The target was putative uridine kinase C227.14 from Schizosaccharomyces pombe.

Target sequence: MALQVDAPDVSSYDELYNRAVELLKHQQRVLIGLAGGPGSGKSTLCAILAKAWNERFGSEIVKIIPMDGFHYSLEELDRFDNPEKARALRGAEWTFDADLFYSLVRLMKKITDRELYAPSFDHAIGDPVVDDICVEPKNRILIFEGNYLLLNKPPWSDACKLYDIKAYLPVEHSVARARVAHRHLVSGLCATEEEAIERTDRNDMINLTFVEKNMVTPDIVLQQLRLKTVKTSSL

Starting nanobody, numbered sequentially along the chain: QWQLVESGGGLVQAGGSLRLSCTASGFTFSRYYMGWYRQTAGNEREWVAFITWGGKTTYADSVKGRFTISRDNAKNTVYLQMNSLKPEDTAVYYCAAVPYPGDYDYWGQGTPVTVSS

A model of the two together, with the target as the first chain:
Amino acid sequence: MALQVDAPDVSSYDELYNRAVELLKHQQRVLIGLAGGPGSGKSTLCAILAKAWNERFGSEIVKIIPMDGFHYSLEELDRFDNPEKARALRGAEWTFDADLFYSLVRLMKKITDRELYAPSFDHAIGDPVVDDICVEPKNRILIFEGNYLLLNKPPWSDACKLYDIKAYLPVEHSVARARVAHRHLVSGLCATEEEAIERTDRNDMINLTFVEKNMVTPDIVLQQLRLKTVKTSSL
Amino acid sequence: QWQLVESGGGLVQAGGSLRLSCTASGFTFSRYYMGWYRQTAGNEREWVAFITWGGKTTYADSVKGRFTISRDNAKNTVYLQMNSLKPEDTAVYYCAAVPYPGDYDYWGQGTPVTVSS
């Protein structure tokens, strides 16, 4: 007796995969800039794609570099002219170290024959962790993912010139709002649903609108991840 | 204007040691990864070692276990400790910010190292 379960439908992203693999015929490394606003589900999508594409290719060819590691640290935000505002609005474009991000994209584009490192973000600590992500020569497809990767503002727009493929994951505002508010409640950032919605509207939805109004034209517009029913051979 | 100045080269017998230094100015040193490269006459510049702003290090196979890169962000300085030197380590040694503030278009004079047999 076979069971039917829901699994991610990665076939919707075959165009992105096929473009990347075609470029690999002519270059050692392919850089994908994958943008989506708060609540778009971009981090989850990237994790699922990396797993599926690495399995399909038979090696760890895909490495994900989240923009999260490029938050200014809390210590750095405390040096801003208005530290209380900087902490309260963390997640806005100007609370990320865009110059360091651009430097890393340049590095990863130029140097493909040795180990390099990128920062990550540790949610338990609430701060970036330097040198936490190792990028190796075998990682020939790098997916940079974050809110502002396609922003039409230097240095983000300078980084856009370096991506081989610019991808965007749109989200309906009502869906984004619900997802982000839920995350604020579940994470303990907000104690009540009303507080979570108010914070989402005050910060995250403003950031989403900013991205939508100020982004460069993507090469590919991605669909939201869907599930499909698959047949399993066991229990 | 940004600047990188290498020093510490010289003549040394095989098996000996040297410590190279590179002092930076004109950019925020602590926010750049730093590297050492070397070049022999008639050849392309070859990568030797790399250090991240967080202190992780990577080495070319030809120098692993013999060379150590380090940095002192308070002094805007990167170092290359070279031990167990071989005649094939003879080269002019250059440091670089990676990625450099204006790409790798500029190379200073370097510091020459000669290893006699």

All structures and binding outcomes here were predicted from computer models rather than measured.

Trial 1 made the binder edits S30R/P101E, which left predicted affinity about the same. S30 had lacked a steady partner, whereas R30 formed a salt bridge with target E76. P101 had grazed target R106, and E101 rested against target K110. Binder Y100, however, lost its backbone hydrogen bond to target R106, so gains and losses may have cancelled. The starting design remained the incumbent, the best so far.

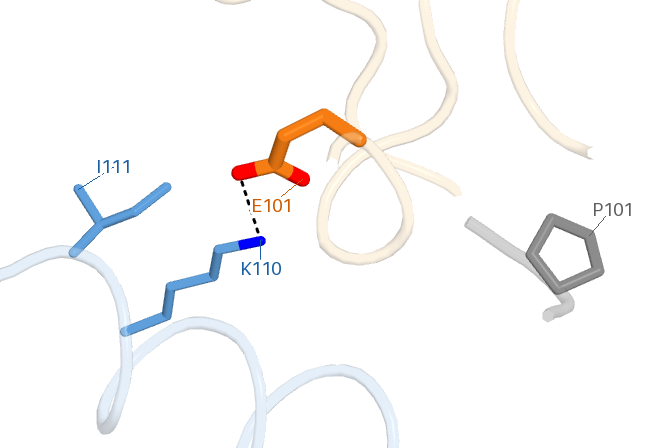
P101E near target K110 and I111, with the old binder laid onto the new pose, the old side chain gray, the new one orange and target residues blue. The close-ups each come from a single predicted structure, whose polar contacts are dashed; the text follows the consensus of the predictions, so the two can differ.

Trial 2, T58I/A97K/V98I, gave a far poorer predicted binder. Binder T58 had brushed target R114 and E115, V98 had leaned on target L107, and A97 had no steady partner. The variant could not be placed reliably, so its contacts offered no explanation and no single edit could be blamed. All three were dropped.

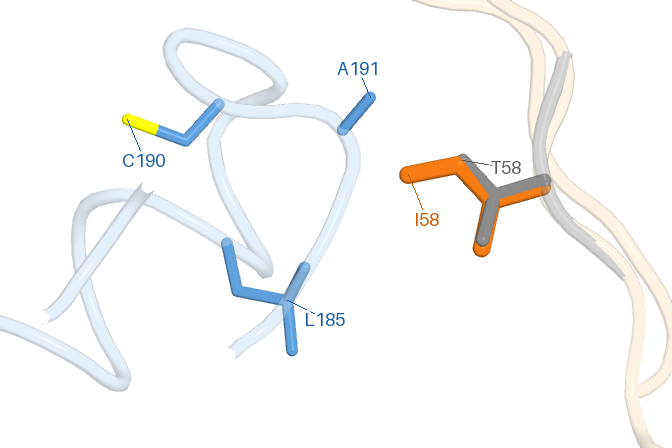
T58I with target L185, C190 and A191, the old binder laid onto the new pose.

Trial 3, S30R/T58I/V98I/Y104H, was expected to enhance affinity greatly. In the binder's CDR2 loop, I58 packed against target E115 and Y117, where threonine had made little contact; a larger, nonpolar side chain plausibly suited the tyrosine ring. In CDR3, I98 kept valine's contact with target L107, while binder positions 30 and 104 had no steady partners before or after. The credit could not be divided, and all four edits entered the new incumbent.

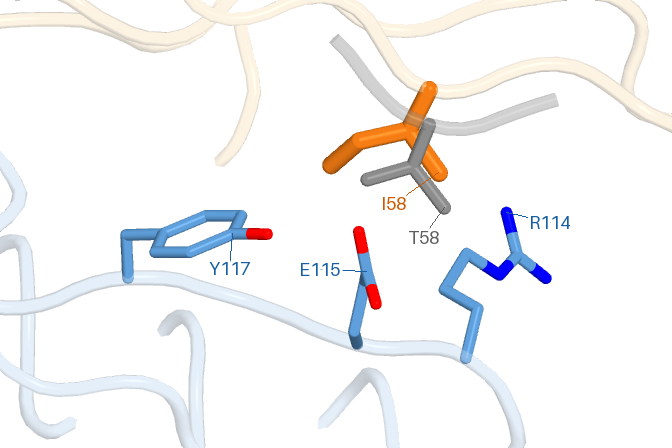
T58I beside target R114, E115 and Y117.

Trial 4, A96T/Y100E/H104Y, was predicted to stabilize the complex slightly. Binder Y100 had held target R106 through a backbone hydrogen bond. E100 kept that bond and added salt bridges to R106 and K110, a turn apart on a target helix. Charge pairing was the likeliest explanation, since the other two positions made no steady contact, but it was not tested alone. This variant became the incumbent.

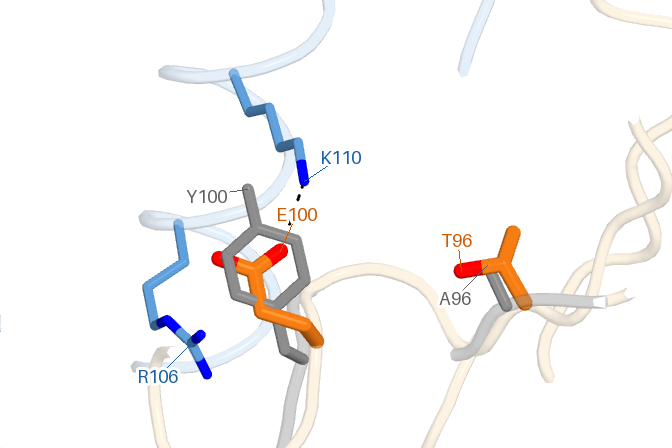
Y100E and A96T, with target R106 and K110.

Trial 5, T96A/A97T, was expected to reduce affinity and was discarded. Neither CDR3 position engaged the target before or after. Elsewhere, binder R30 gained salt bridges, but F50, I58 and P99 lost their packing against target L116, Y117 and S103, respectively. Changes at the base of the loop may have shifted how the binder sat.

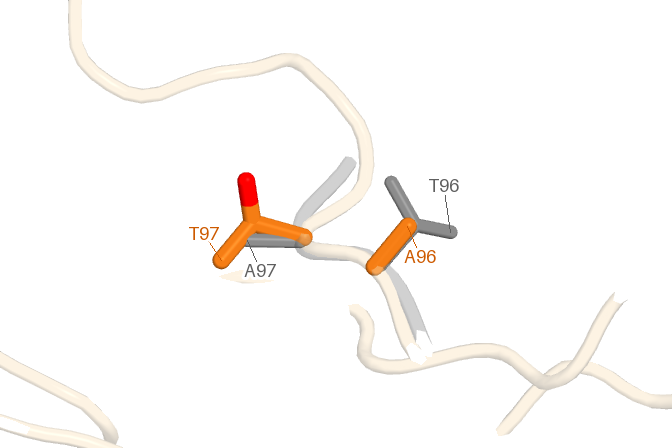
T96A and A97T, with no target residue close enough to draw.

Trial 6, Y33M/T52I/P99Q/E100K, produced a much poorer predicted binder. In the incumbent, Y33 had hydrogen-bonded to the backbone of target Y117, T52 had hydrogen-bonded to target D131, and P99 had lain against target S103 and R106. The edits removed two hydroxyls and a rigid ring, and reversed the charge facing target R106 and K110. Any of these could have mattered, but the variant had no trustworthy pose to inspect. The incumbent stayed.

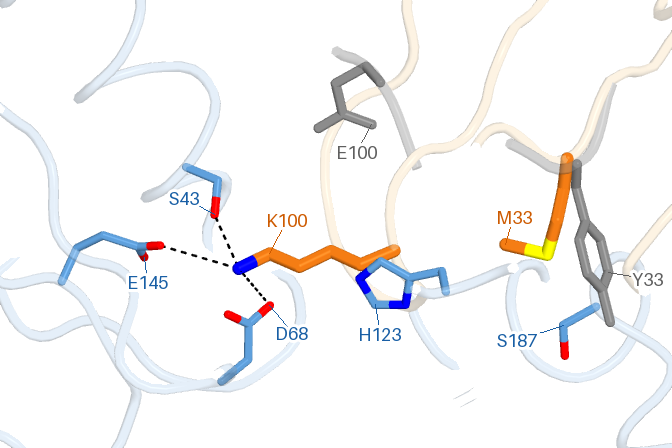
E100K and Y33M with target S43, D68, H123, E145 and S187, the old binder laid onto the new pose.

Trial 7, T96A/Y104F/Y106H, made no appreciable difference to predicted binding. None of these CDR3 positions had a steady target partner in either form. Binder R30 and R31 gained salt bridges to target D97 and D99, showing that extra modelled contacts need not bring an advantage. The edits were not kept.

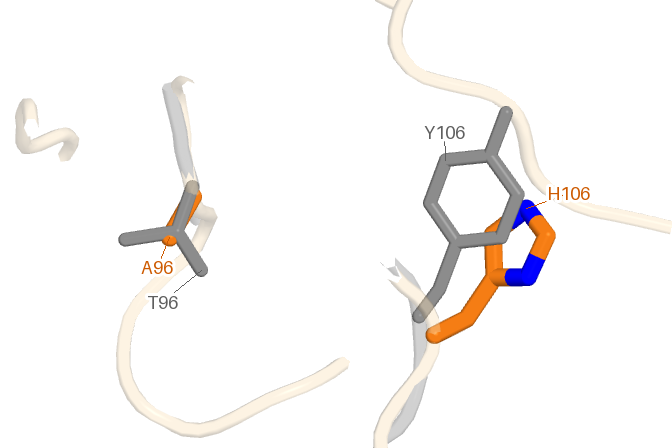
T96A and Y106H, with no target residue within drawing distance.

Trial 8, T96V, was predicted to destabilize the complex slightly, leaving the incumbent in place. Valine swapped threonine's hydroxyl for a methyl group, and neither residue steadily touched the target. Binder R30 and R31 again gained interactions, so the contacts did not explain the small loss.

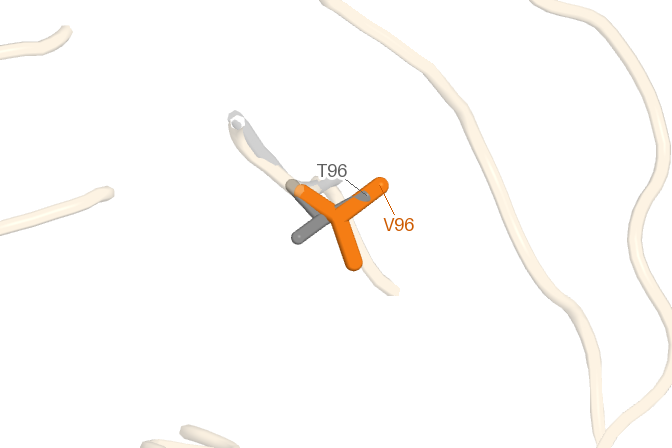
T96V, with no target residue near enough to show.

Trial 9, W53F/I58Q/T96A/Y106H, yielded a better predicted binder and the next incumbent. In CDR2, F53 packed against target L100 and L104 as tryptophan had, suggesting that a smaller ring sufficed for this hydrophobic patch. Q58 traded isoleucine's packing for a hydrogen bond to the backbone of target E115. Binder positions 96 and 106 still lacked steady partners, while R30 gained salt bridges to target E76 and D97. Which edit helped was unresolved.

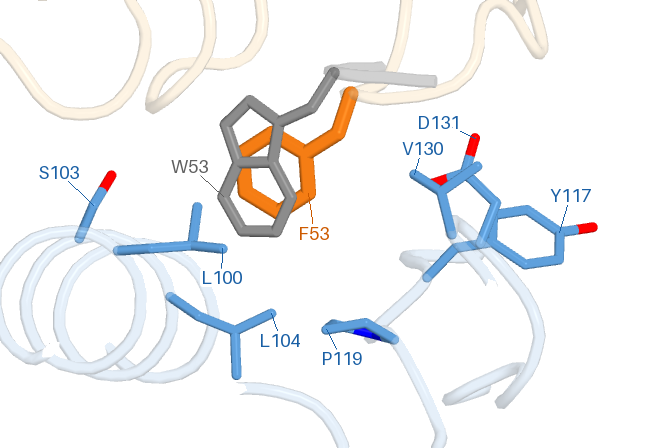
W53F among target L100, S103, L104, Y117, P119, V130 and D131.

Trial 10, R31K, was expected to reduce affinity. In the binder's CDR1, arginine had formed salt bridges with both D97 and D99 of the target. Lysine kept D97 but lost D99, probably because its single amino group could not span the two acids as arginine's broad guanidinium group had. R31 was retained.

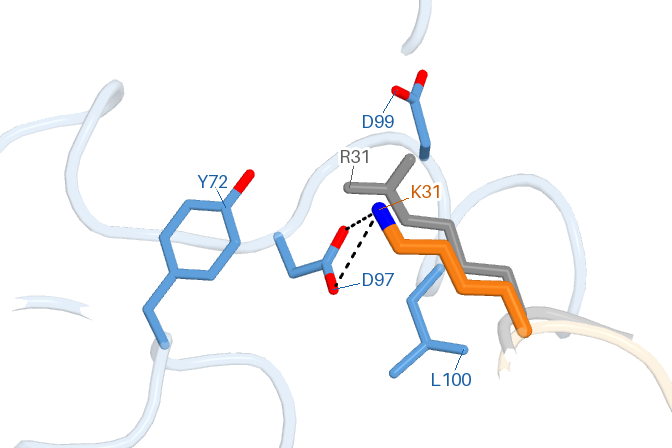
R31K with target Y72, D97, D99 and L100.

Trial 11, Q58I, was predicted to stabilize the complex and was carried forward. Giving up the hydrogen bond to target E115 restored packing against E115 and Y117. Binder F50 also regained target I111, and T52 settled against target Y117 and D131. This single edit suggested that nonpolar packing was worth more here than the polar bond, and that trial 9 had improved despite its glutamine.

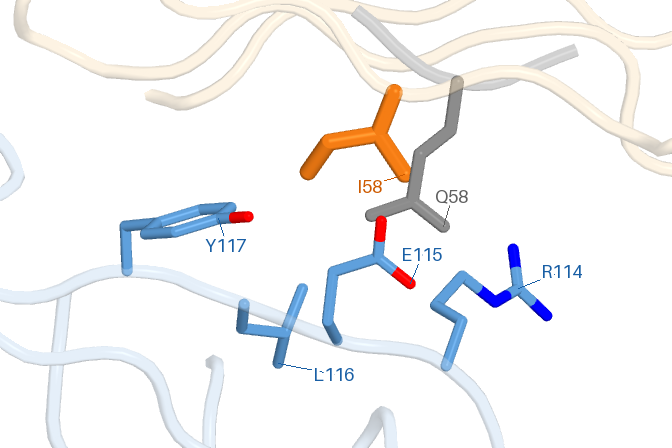
Q58I beside target R114, E115, L116 and Y117.

Trial 12, I58H, made a poorer predicted binder. Histidine still touched target E115 but lost Y117, and the packing just gained by binder F50 and T52 disappeared. A flat, polar ring apparently fitted this surface less well than a branched aliphatic chain. The incumbent kept I58.

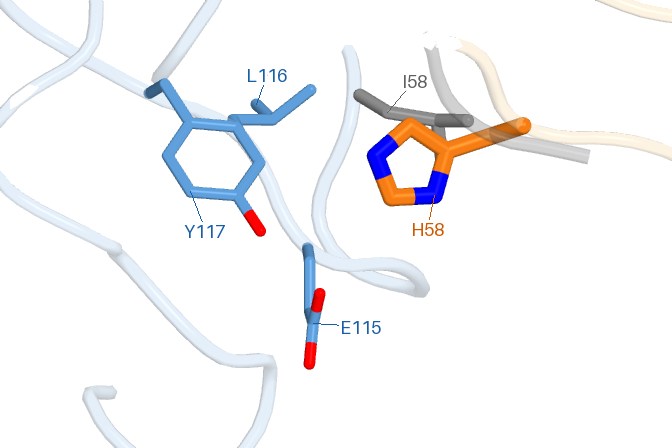
I58H beside target E115, L116 and Y117.

Trial 13, I58Q/Y104F, was predicted to destabilize the complex and was set aside. Q58 again exchanged packing against target E115 and Y117 for a hydrogen bond to the E115 backbone, while binder position 104 remained without a steady partner. Given trial 11, glutamine was the likely cause.

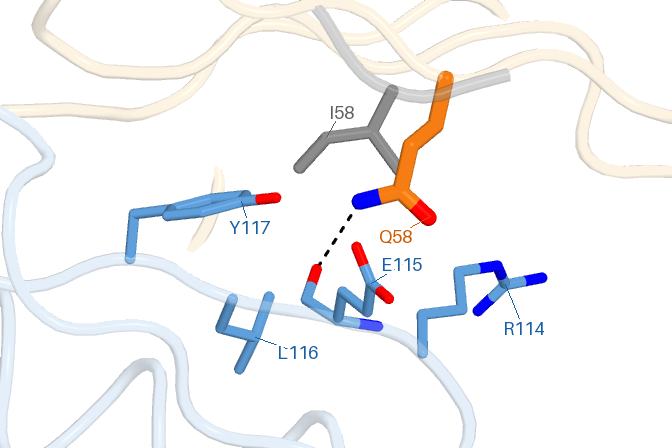
I58Q beside target R114, E115, L116 and Y117.

Trial 14, G54K, was expected to reduce affinity sharply. This CDR2 glycine had only skimmed target V130 and D131, whereas lysine packed against V130 and formed a salt bridge with target E76. However, binder R31 lost target D97 and L100, and framework W47 lost target R114. Accommodating a long side chain may have strained the loop or displaced the binder, and glycine stayed.

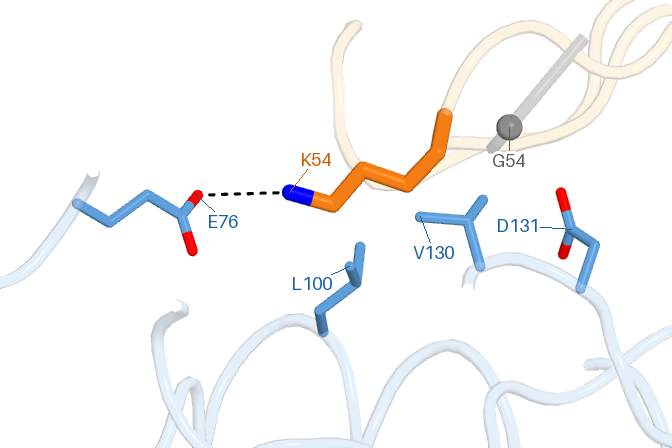
G54K with target E76, L100, V130 and D131.

Trial 15, P99S, gave a poorer predicted binder and was not adopted. Serine preserved proline's packing against target S103, R106 and L107 and added hydrogen bonds to the first two. Yet neighboring binder E100 lost its backbone bond to target R106 and its salt bridge to K110. Proline's rigidity may have held CDR3 in a shape that supported both.

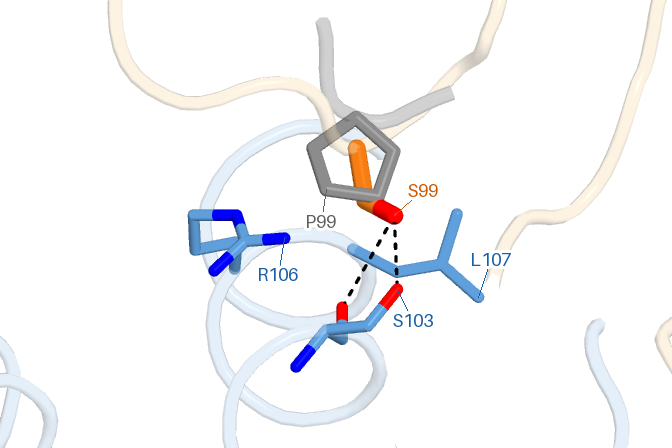
P99S against target S103, R106 and L107.

The best design overall came from trial 11. It carried S30R/W53F/T58I/V98I/Y100E/Y106H and was a far better predicted binder than the start, with a confidently modelled interface.

Final sequence: QWQLVESGGGLVQAGGSLRLSCTASGFTFRRYYMGWYRQTAGNEREWVAFITFGGKTIYADSVKGRFTISRDNAKNTVYLQMNSLKPEDTAVYYCAAIPEPGDYDHWGQGTPVTVSS

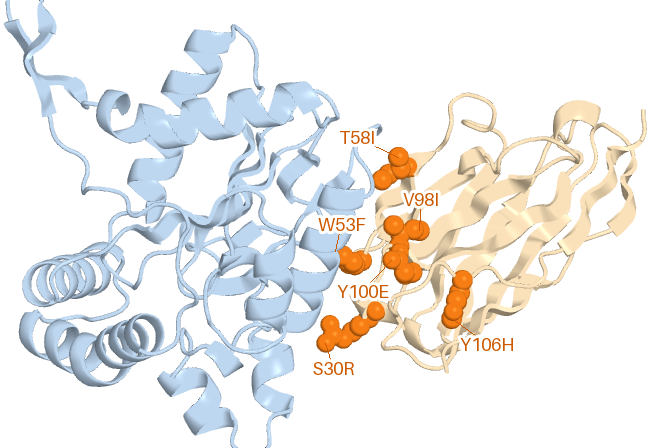
The whole final complex, with the target pale blue, the binder pale orange and side chains that differ from the start as orange spheres.

The predictions favored a hydrophobic center flanked by matched charges. Binder Y33, F50, F53 and I98 covered target L100, L104, L107, I111 and L116, while Y33 and T52 supplied hydrogen bonds to target Y117 and D131. At binder position 58, isoleucine suited target E115 and Y117 better than glutamine or histidine. Arginine was preferred at position 31, facing target D97 and D99, and, more tentatively, glutamate at position 100, facing target R106 and K110. The models also favored keeping binder G54 and P99: lysine and serine, respectively, were edits to avoid, because their new local contacts came with the loss of established ones elsewhere.